Q: Which surface of the Citrus S-protein homolog does this antibody Fv cover?

A: It covers a strand rich in aromatic residues, the loop that follows it, and a neighbouring loop full of aspartates. Every structure and outcome here is a computed prediction, not a laboratory measurement.

Q: These are the sequences, numbered sequentially along each chain.

Target: MSSGQEIRYFPGLRTTFDEYIINGINSSDKPLFIHCQSRDDDLGEHYLKAGEDFHWHFWVNFFRTTLFFCHMKWEDKETRFDVFTAGKEGKKCDKTGNVYWLVQESGFYLSDDKSSWSKQYDWP

Starting Fv: VH: QVQLQQPGAELVKPGASVKLSCKASGYTFTDYDIHWVKQRPGHGLEWIGEIFTDSGDTNYNEKIQKKATLTADKSSSTAFMQLSSLTSEDSAVYYCARLADLGSLDVWGAGTTVTVSS VL: DILLTQSPAILSVSPGERVSFSCRASQSIDKSLHWYQQRTNGSPRLLIKYANLLQSGIPSRFSGSGSGTDFTLSINSVESEDIANYYCQQGYSPLITFGSGTKLEIK

Predicted starting complex, target first:
Amino acid sequence: MSSGQEIRYFPGLRTTFDEYIINGINSSDKPLFIHCQSRDDDLGEHYLKAGEDFHWHFWVNFFRTTLFFCHMKWEDKETRFDVFTAGKEGKKCDKTGNVYWLVQESGFYLSDDKSSWSKQYDWP
Amino acid sequence: QVQLQQPGAELVKPGASVKLSCKASGYTFTDYDIHWVKQRPGHGLEWIGEIFTDSGDTNYNEKIQKKATLTADKSSSTAFMQLSSLTSEDSAVYYCARLADLGSLDVWGAGTTVTVSS
Amino acid sequence: DILLTQSPAILSVSPGERVSFSCRASQSIDKSLHWYQQRTNGSPRLLIKYANLLQSGIPSRFSGSGSGTDFTLSINSVESEDIANYYCQQGYSPLITFGSGTKLEIK
Repeated sequence: MSSGQEIRYFPGLRTTFDEYIINGINSSDKPLFIHCQSRDDDLGEHYLKAGEDFHWHFWVNFFRTTLFFCHMKWEDKETRFDVFTAGKEGKKCDKTGNVYWLVQESGFYLSDDKSSWSKQYDWP
Repeated sequence: QVQLQQPGAELVKPGASVKLSCKASGYTFTDYDIHWVKQRPGHGLEWIGEIFTDSGDTNYNEKIQKKATLTADKSSSTAFMQLSSLTSEDSAVYYCARLADLGSLDVWGAGTTVTVSS
Repeated sequence: DILLTQSPAILSVSPGERVSFSCRASQSIDKSLHWYQQRTNGSPRLLIKYANLLQSGIPSRFSGSGSGTDFTLSINSVESEDIANYYCQQGYSPLITFGSGTKLEIK
């Protein structure tokens, strides 16, 4: 989707992004539970089968505290963390406009292109 | 209570300019961009443009003749739209609305009715 | 730019009937489609955001569905207070567009 006009009011920062939470736990039939929210929006509860994703499109303003956070549970593991802030995921993923979180048994990995992954967190 | 306050009406002469206000209350003004929407009598909604309230940057609908100049005053939590070179085609209700993270306009002003009459 | 086509222009139903409003996008917008109600002489009111998320304070008889290009707003039992124009709006592109609207009439 590159035919629309992208407005940039910082050097290099996009107005919109697509965020993906991907269940990468392929060793199990147990689903990944996620519940993602921002200050103004509750994106609902979702159960993801292995390989499935949940994604959404959203807007960012630099001086806004645009923030999405997700609560995640898999089997007996549970955690919460920020999946988008303008200063971290926004800057890292600005080139593509895509924020990919891959959830694995080993932890949580971030990428802007699904090719180069960086581990951000472990399950607690 | 989150609100966007607009004056109810403006009567102007053809060829004149008018500056419409949109005062925000109940939230941090610079946290949300302000969009402006035109509605002529008996017609649908037409997006005019937006202002990024913190930076002052603007984006306008390029499919329509530019009549509007958008500004914002952070100290008064007020967005403004100046309409210039007015004709009868500019008689309409003009709404301001704020943009939420998912791209919806979640709070709207009551609208200012602009009547261009000689 | 993203064209939103709403059909039909007018829906006439009896109180208590289920009604559905259609909005079709000229390209995929994922779920970035929002629905508004505008009563006569009123300002627009957000009903459904992001295809199917009910806005706080909106009656549960309203619901939304769809993804990609085809979207539906539904009222499962129409009440007289629902007489209004209904507009869809895409928030996928920074150049926001609205559908032309569907008027709901109660017979």

What does heavy p.Leu102Tyr do?

A: Predicted affinity falls sharply. In the starting design, our reference, this CDR-H3 leucine rests against target Asp41 and Leu43. With tyrosine the model cannot place the antibody confidently, perhaps because the ring is too large for the space.

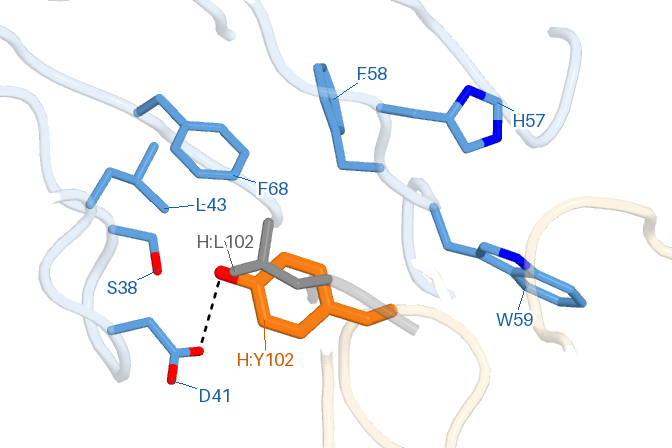
Heavy p.Leu102Tyr near target Asp41 and Leu43, with the old side chain gray, the new one orange and target residues blue. These views use one predicted model apiece and draw its polar contacts as dashes; a bond that most other predictions lack is treated as absent in the text.

Q: And light p.Leu95Thr, in CDR-L3?

A: Predicted affinity is essentially unchanged. Leucine only grazes target Gln5 and threonine makes no lasting contact, so little seems to be at stake.

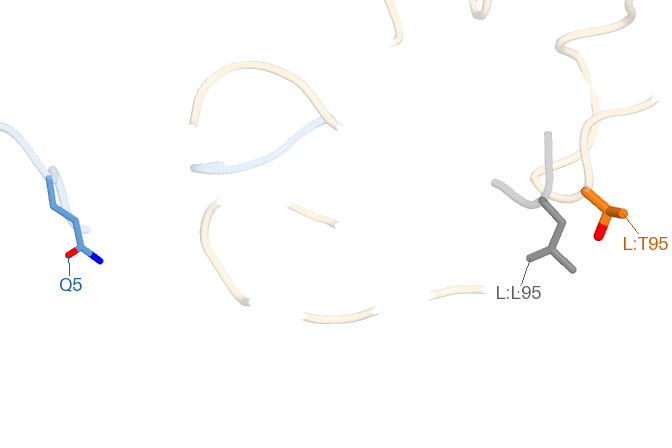
Light p.Leu95Thr with target Gln5.

Q: What about light p.Leu53Val, in CDR-L2?

A: The predicted effect is neutral. Shortening the side chain gives up only a faint touch on target Asp42.

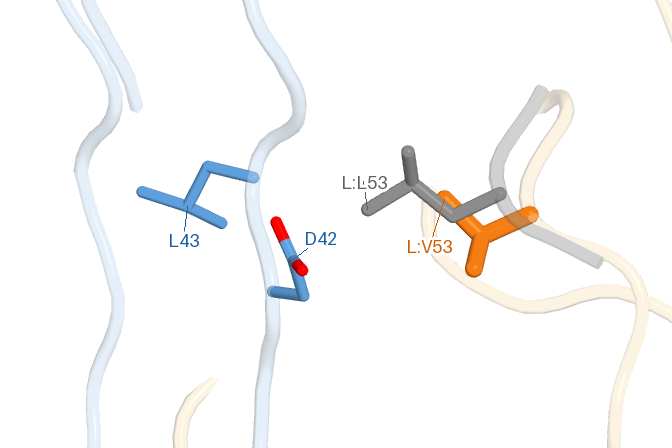
Light p.Leu53Val with target Asp42 and Leu43.

Q: How does heavy p.Leu102Met fare?

A: It is expected to hurt. Leucine's packing on target Asp41 and Leu43 gives way to an uncertain binding pose. Methionine is also hydrophobic, but longer and more flexible, which suggests that shape matters here.

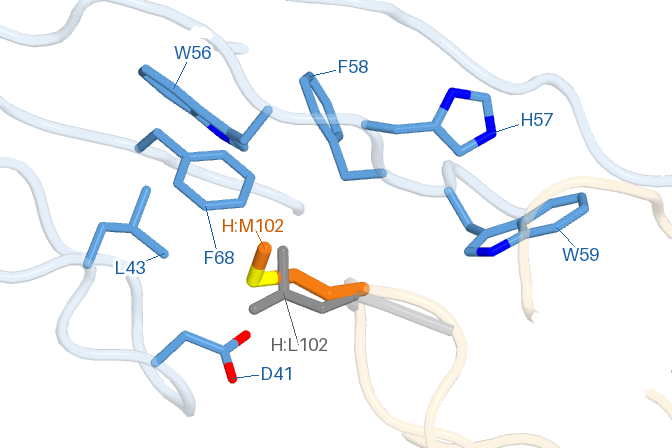
Heavy p.Leu102Met with target Asp41, Leu43 and Phe58.

Q: And heavy p.Phe52Trp, in CDR-H2?

A: Predicted affinity is lower. Phenylalanine has no stable contact to lose, yet tryptophan leaves the placement unreliable. Crowding is possible, but the contacts do not show a cause.

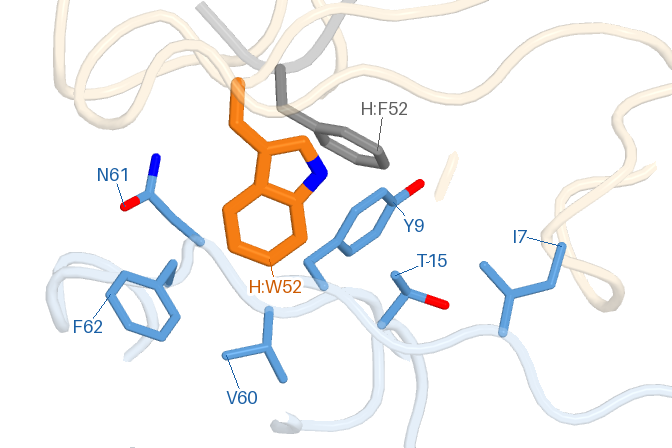
Heavy p.Phe52Trp with target Tyr9, Asn61 and Phe62.

Q: What happens with heavy p.Ala100Thr, in CDR-H3?

A: Predicted affinity rises, and this design becomes the reference. Alanine makes no lasting contact, whereas threonine brushes target Asp41 and Trp59, while heavy Asp33 loses its hydrogen bond to target Asn61. The larger side chain may fill a gap, though such slight contacts hardly explain the gain.

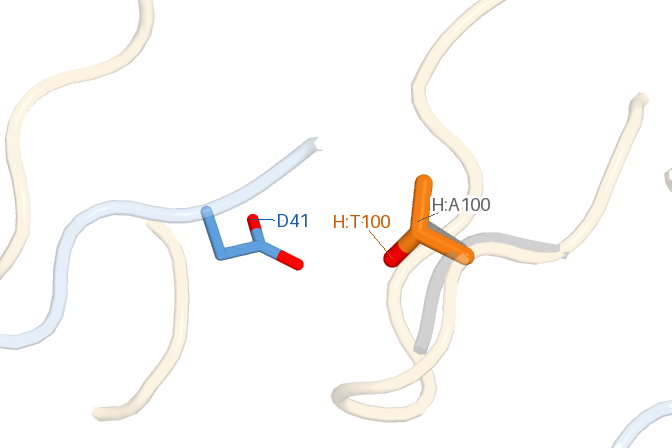
Heavy p.Ala100Thr with target Asp41.

Q: What does heavy p.Phe52Asp do?

A: The predicted effect is negative. Phenylalanine now just reaches target Phe62. Aspartate hydrogen-bonds to that residue's backbone, but heavy Asp101 loses its bond to target Ser38. The new bond may not repay the cost of putting a charge in aromatic surroundings.

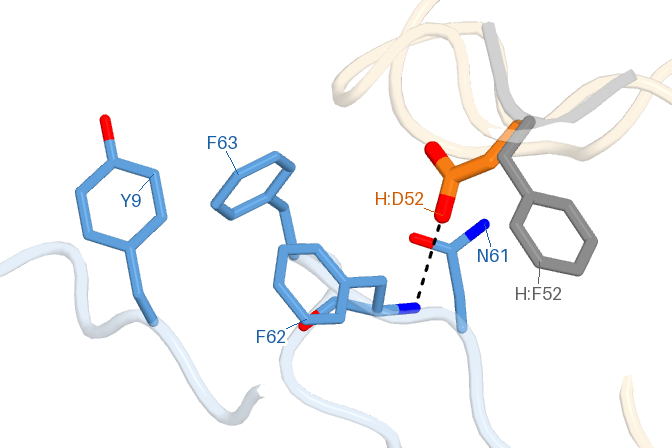
Heavy p.Phe52Asp with target Tyr9, Phe62 and Phe63.

Q: And heavy p.Glu50Met, also in CDR-H2?

A: Predicted affinity holds level. Glutamate's marginal contact with target Trp59 disappears and methionine adds none, although heavy Asn59 settles against target Tyr9. The reference keeps glutamate.

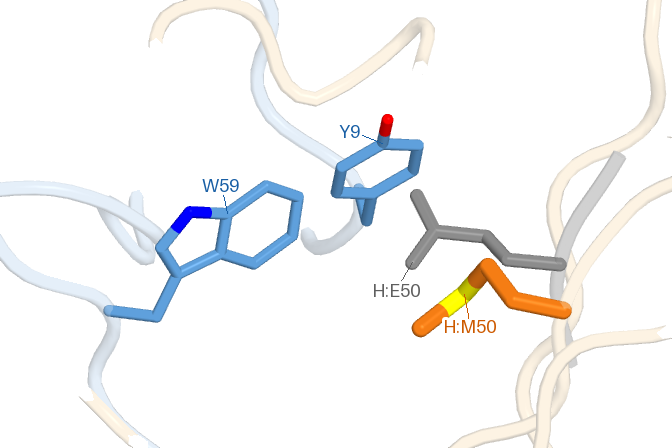
Heavy p.Glu50Met with target Tyr9 and Trp59.

Q: How about heavy p.Leu102Val?

A: It is less likely to bind, by the model. Valine still packs on target Asp41 and adds a backbone hydrogen bond to it, but no longer reaches Leu43. Since tyrosine and methionine also do worse, leucine's particular length and branching seem to suit this spot.

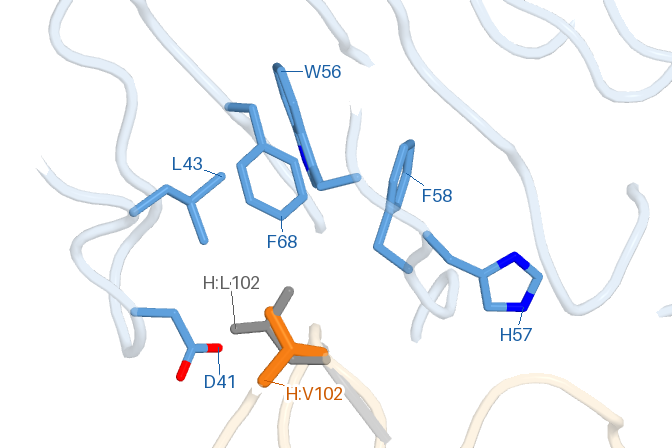
Heavy p.Leu102Val with target Asp41 and Leu43.

Q: What comes of light p.Gly91Asn, in CDR-L3?

A: Predicted affinity is much lower. Glycine's backbone hydrogen-bonds to target Trp59, and with asparagine no dependable pose emerges. So close an approach probably leaves little room for a side chain, or needs a backbone bend that glycine makes easily.

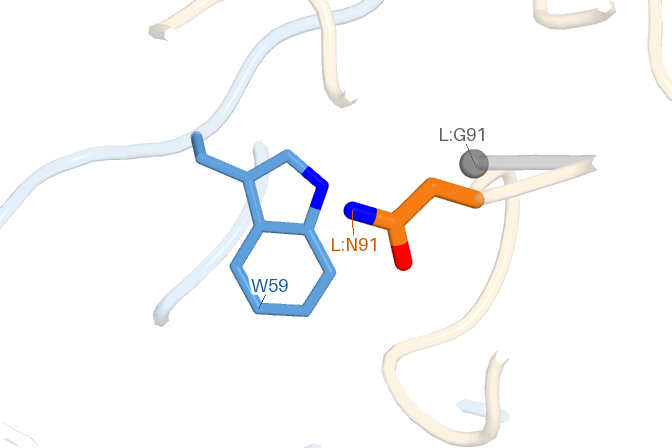
Light p.Gly91Asn with target Trp59.

Q: And light p.Ser32Ala, in CDR-L1?

A: Predicted affinity stays about the same. Serine skims target His57 and alanine does not, so the hydroxyl appears dispensable.

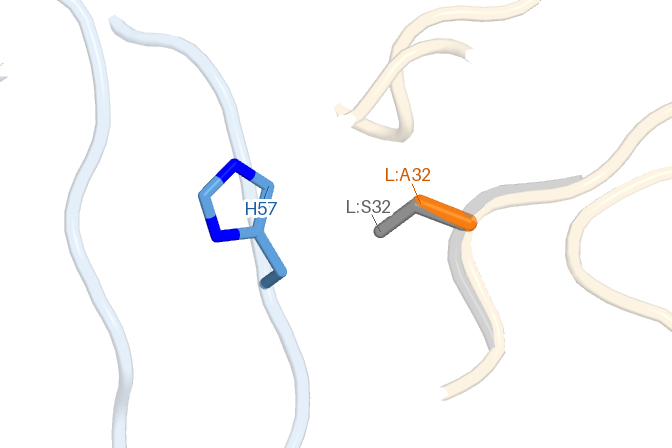
Light p.Ser32Ala with target His57.

Q: What does heavy p.Leu99Phe do in CDR-H3?

A: It is expected to help, and it joins the reference. Leucine packs on target Trp59, while phenylalanine covers Arg14 too, plausibly because a flat ring suits both tryptophan and arginine. The antibody also shifts: heavy Asp33 gains salt bridges to target Arg14 and Arg64, and the heavy Thr30 backbone bonds to Arg64. Heavy Ser55 leaves target Phe62 and light Ile96 leaves Trp59, so the gain may not be purely local.

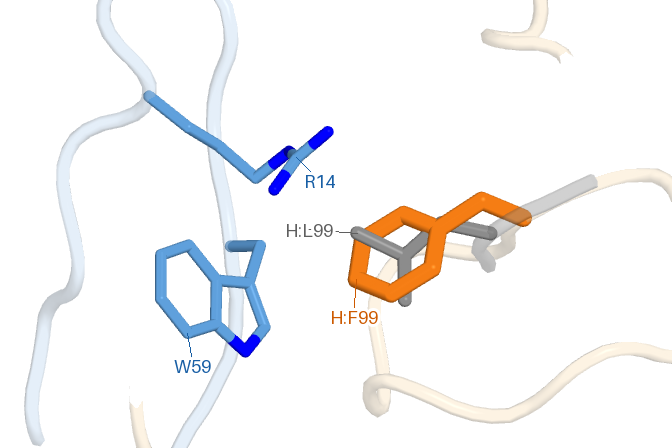
Heavy p.Leu99Phe with target Arg14 and Trp59.

Q: And heavy p.Phe99Ser/light p.Leu53Val?

A: The predicted effect is strongly negative. Serine gives up the ring's packing on target Arg14 and Trp59, and valine loses the contact that light Leu53 now makes with target Leu43. The pose moves, breaking the recent bonds from heavy Thr30 and Asp33. Losing the ring is the likelier cause, since valine alone was neutral, but that was before Leu53 packed on Leu43.

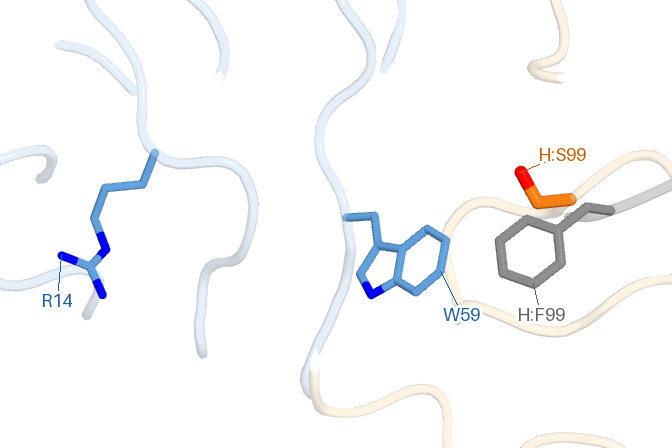
Heavy p.Phe99Ser with target Arg14 and Trp59.

Q: How does light p.Ser93Lys, in CDR-L3, compare?

A: Predicted affinity is higher, making this the reference. Serine and lysine both merely graze target Trp59. The antibody repositions, gaining a backbone hydrogen bond from heavy Asp31 to target Asn61 and losing the bonds from heavy Thr30 and Asp33 to the target arginines. Lysine's own contacts do not account for the result.

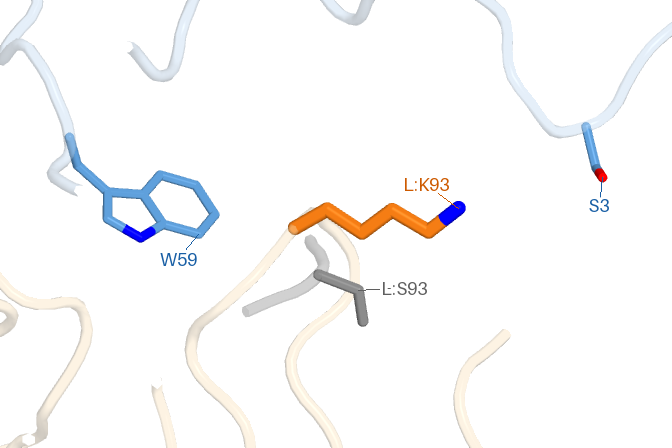
Light p.Ser93Lys with target Ser3 and Trp59.

Q: What about heavy p.Asp33Trp/p.Phe52Ile?

A: This design is more likely to bind, by the model, and both substitutions are carried forward. Asp33, in CDR-H1, has no stable contact by now, whereas tryptophan packs on target Tyr9, Trp59 and Asn61 and hydrogen-bonds to the Asn61 backbone. Isoleucine keeps phenylalanine's contact with target Tyr9 and adds Phe10, and heavy Asn59 also meets Tyr9. A broad ring with a hydrogen-bond donor seems well matched to this patch, but neither substitution is tested alone.

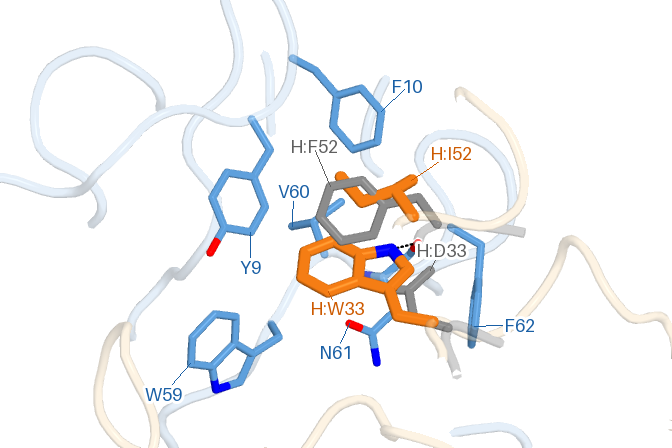
Heavy p.Asp33Trp/p.Phe52Ile with target Tyr9, Phe10, Trp59 and Asn61.

Q: And heavy p.Ile52Ala/p.Asp101Asn?

A: Predicted affinity hardly moves, so the reference stands. Alanine loses target Tyr9 and Phe10, and heavy Asn59 also leaves Tyr9. In CDR-H3, asparagine removes a negative charge close to target Asp40 and Asp41. It keeps the backbone pairing with Trp59, and trades the Ser38 bond and Phe68 packing for hydrogen bonds to Thr66 and the Trp59 backbone. Relieved repulsion may offset lost packing, or neither change may matter much.

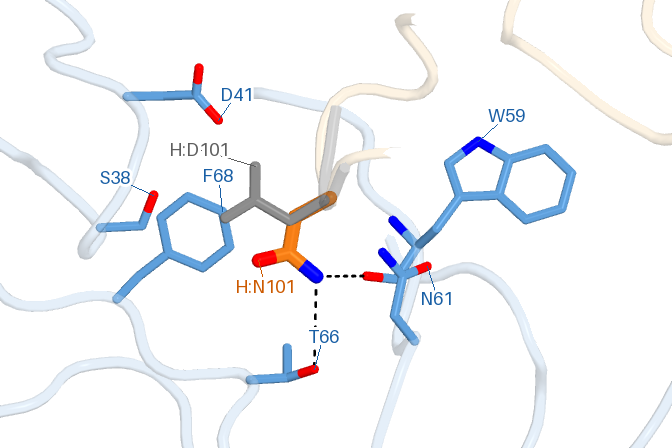
Heavy p.Asp101Asn with target Ser38, Asp41, Trp59 and Thr66.

Q: What does light p.Tyr92Asn do in CDR-L3?

A: The predicted effect is negligible, and the reference keeps tyrosine. Asparagine loses the ring's packing on target His57 but retains the backbone hydrogen bond. Heavy Asp31 gains contacts with target Arg64, and heavy Asp54 with Phe63, which may compensate.

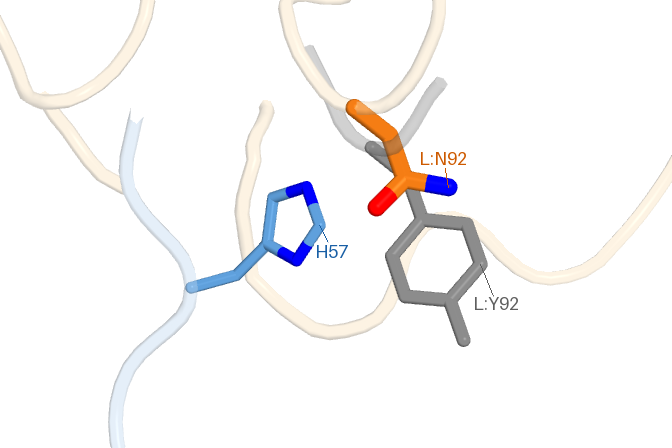
Light p.Tyr92Asn with target His57.

Q: Which design is best overall?

A: The one combining heavy p.Asp33Trp/p.Phe52Ile/p.Leu99Phe/p.Ala100Thr with light p.Ser93Lys. Its predicted affinity is far higher than that of the start, and its interface is modelled with confidence.

Final Fv: VH: QVQLQQPGAELVKPGASVKLSCKASGYTFTDYWIHWVKQRPGHGLEWIGEIITDSGDTNYNEKIQKKATLTADKSSSTAFMQLSSLTSEDSAVYYCARFTDLGSLDVWGAGTTVTVSS VL: DILLTQSPAILSVSPGERVSFSCRASQSIDKSLHWYQQRTNGSPRLLIKYANLLQSGIPSRFSGSGSGTDFTLSINSVESEDIANYYCQQGYKPLITFGSGTKLEIK

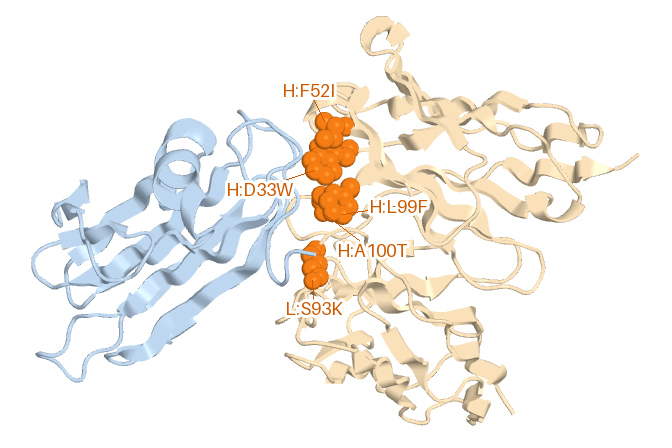
The whole final complex, with the target pale blue, the binder pale orange and side chains that differ from the start as orange spheres.

Q: So what does this target want from a binder?

A: The predictions favor aromatic packing around target Trp59, supplied by heavy Phe99 and Trp33, the latter paired with Ile52 against target Tyr9. They favor leucine at heavy 102, against target Asp41 and Leu43, and glycine at light 91. Heavy Thr100 and light Lys93 are also preferred, for less clear reasons.

Backbone hydrogen bonds hold the target strand, from heavy 101 to Trp59 and from light 92 to His57, and both survive a change to asparagine. Light Tyr50 packs on target Trp56. At the charged loop, heavy Asp31 pairs with target Arg39 and light Lys49 with Asp41, though none of these three binder residues is varied.

The predictions argue against tyrosine, methionine or valine at heavy 102, tryptophan or aspartate at heavy 52, asparagine at light 91, and shrinking heavy 99 and light 53 together.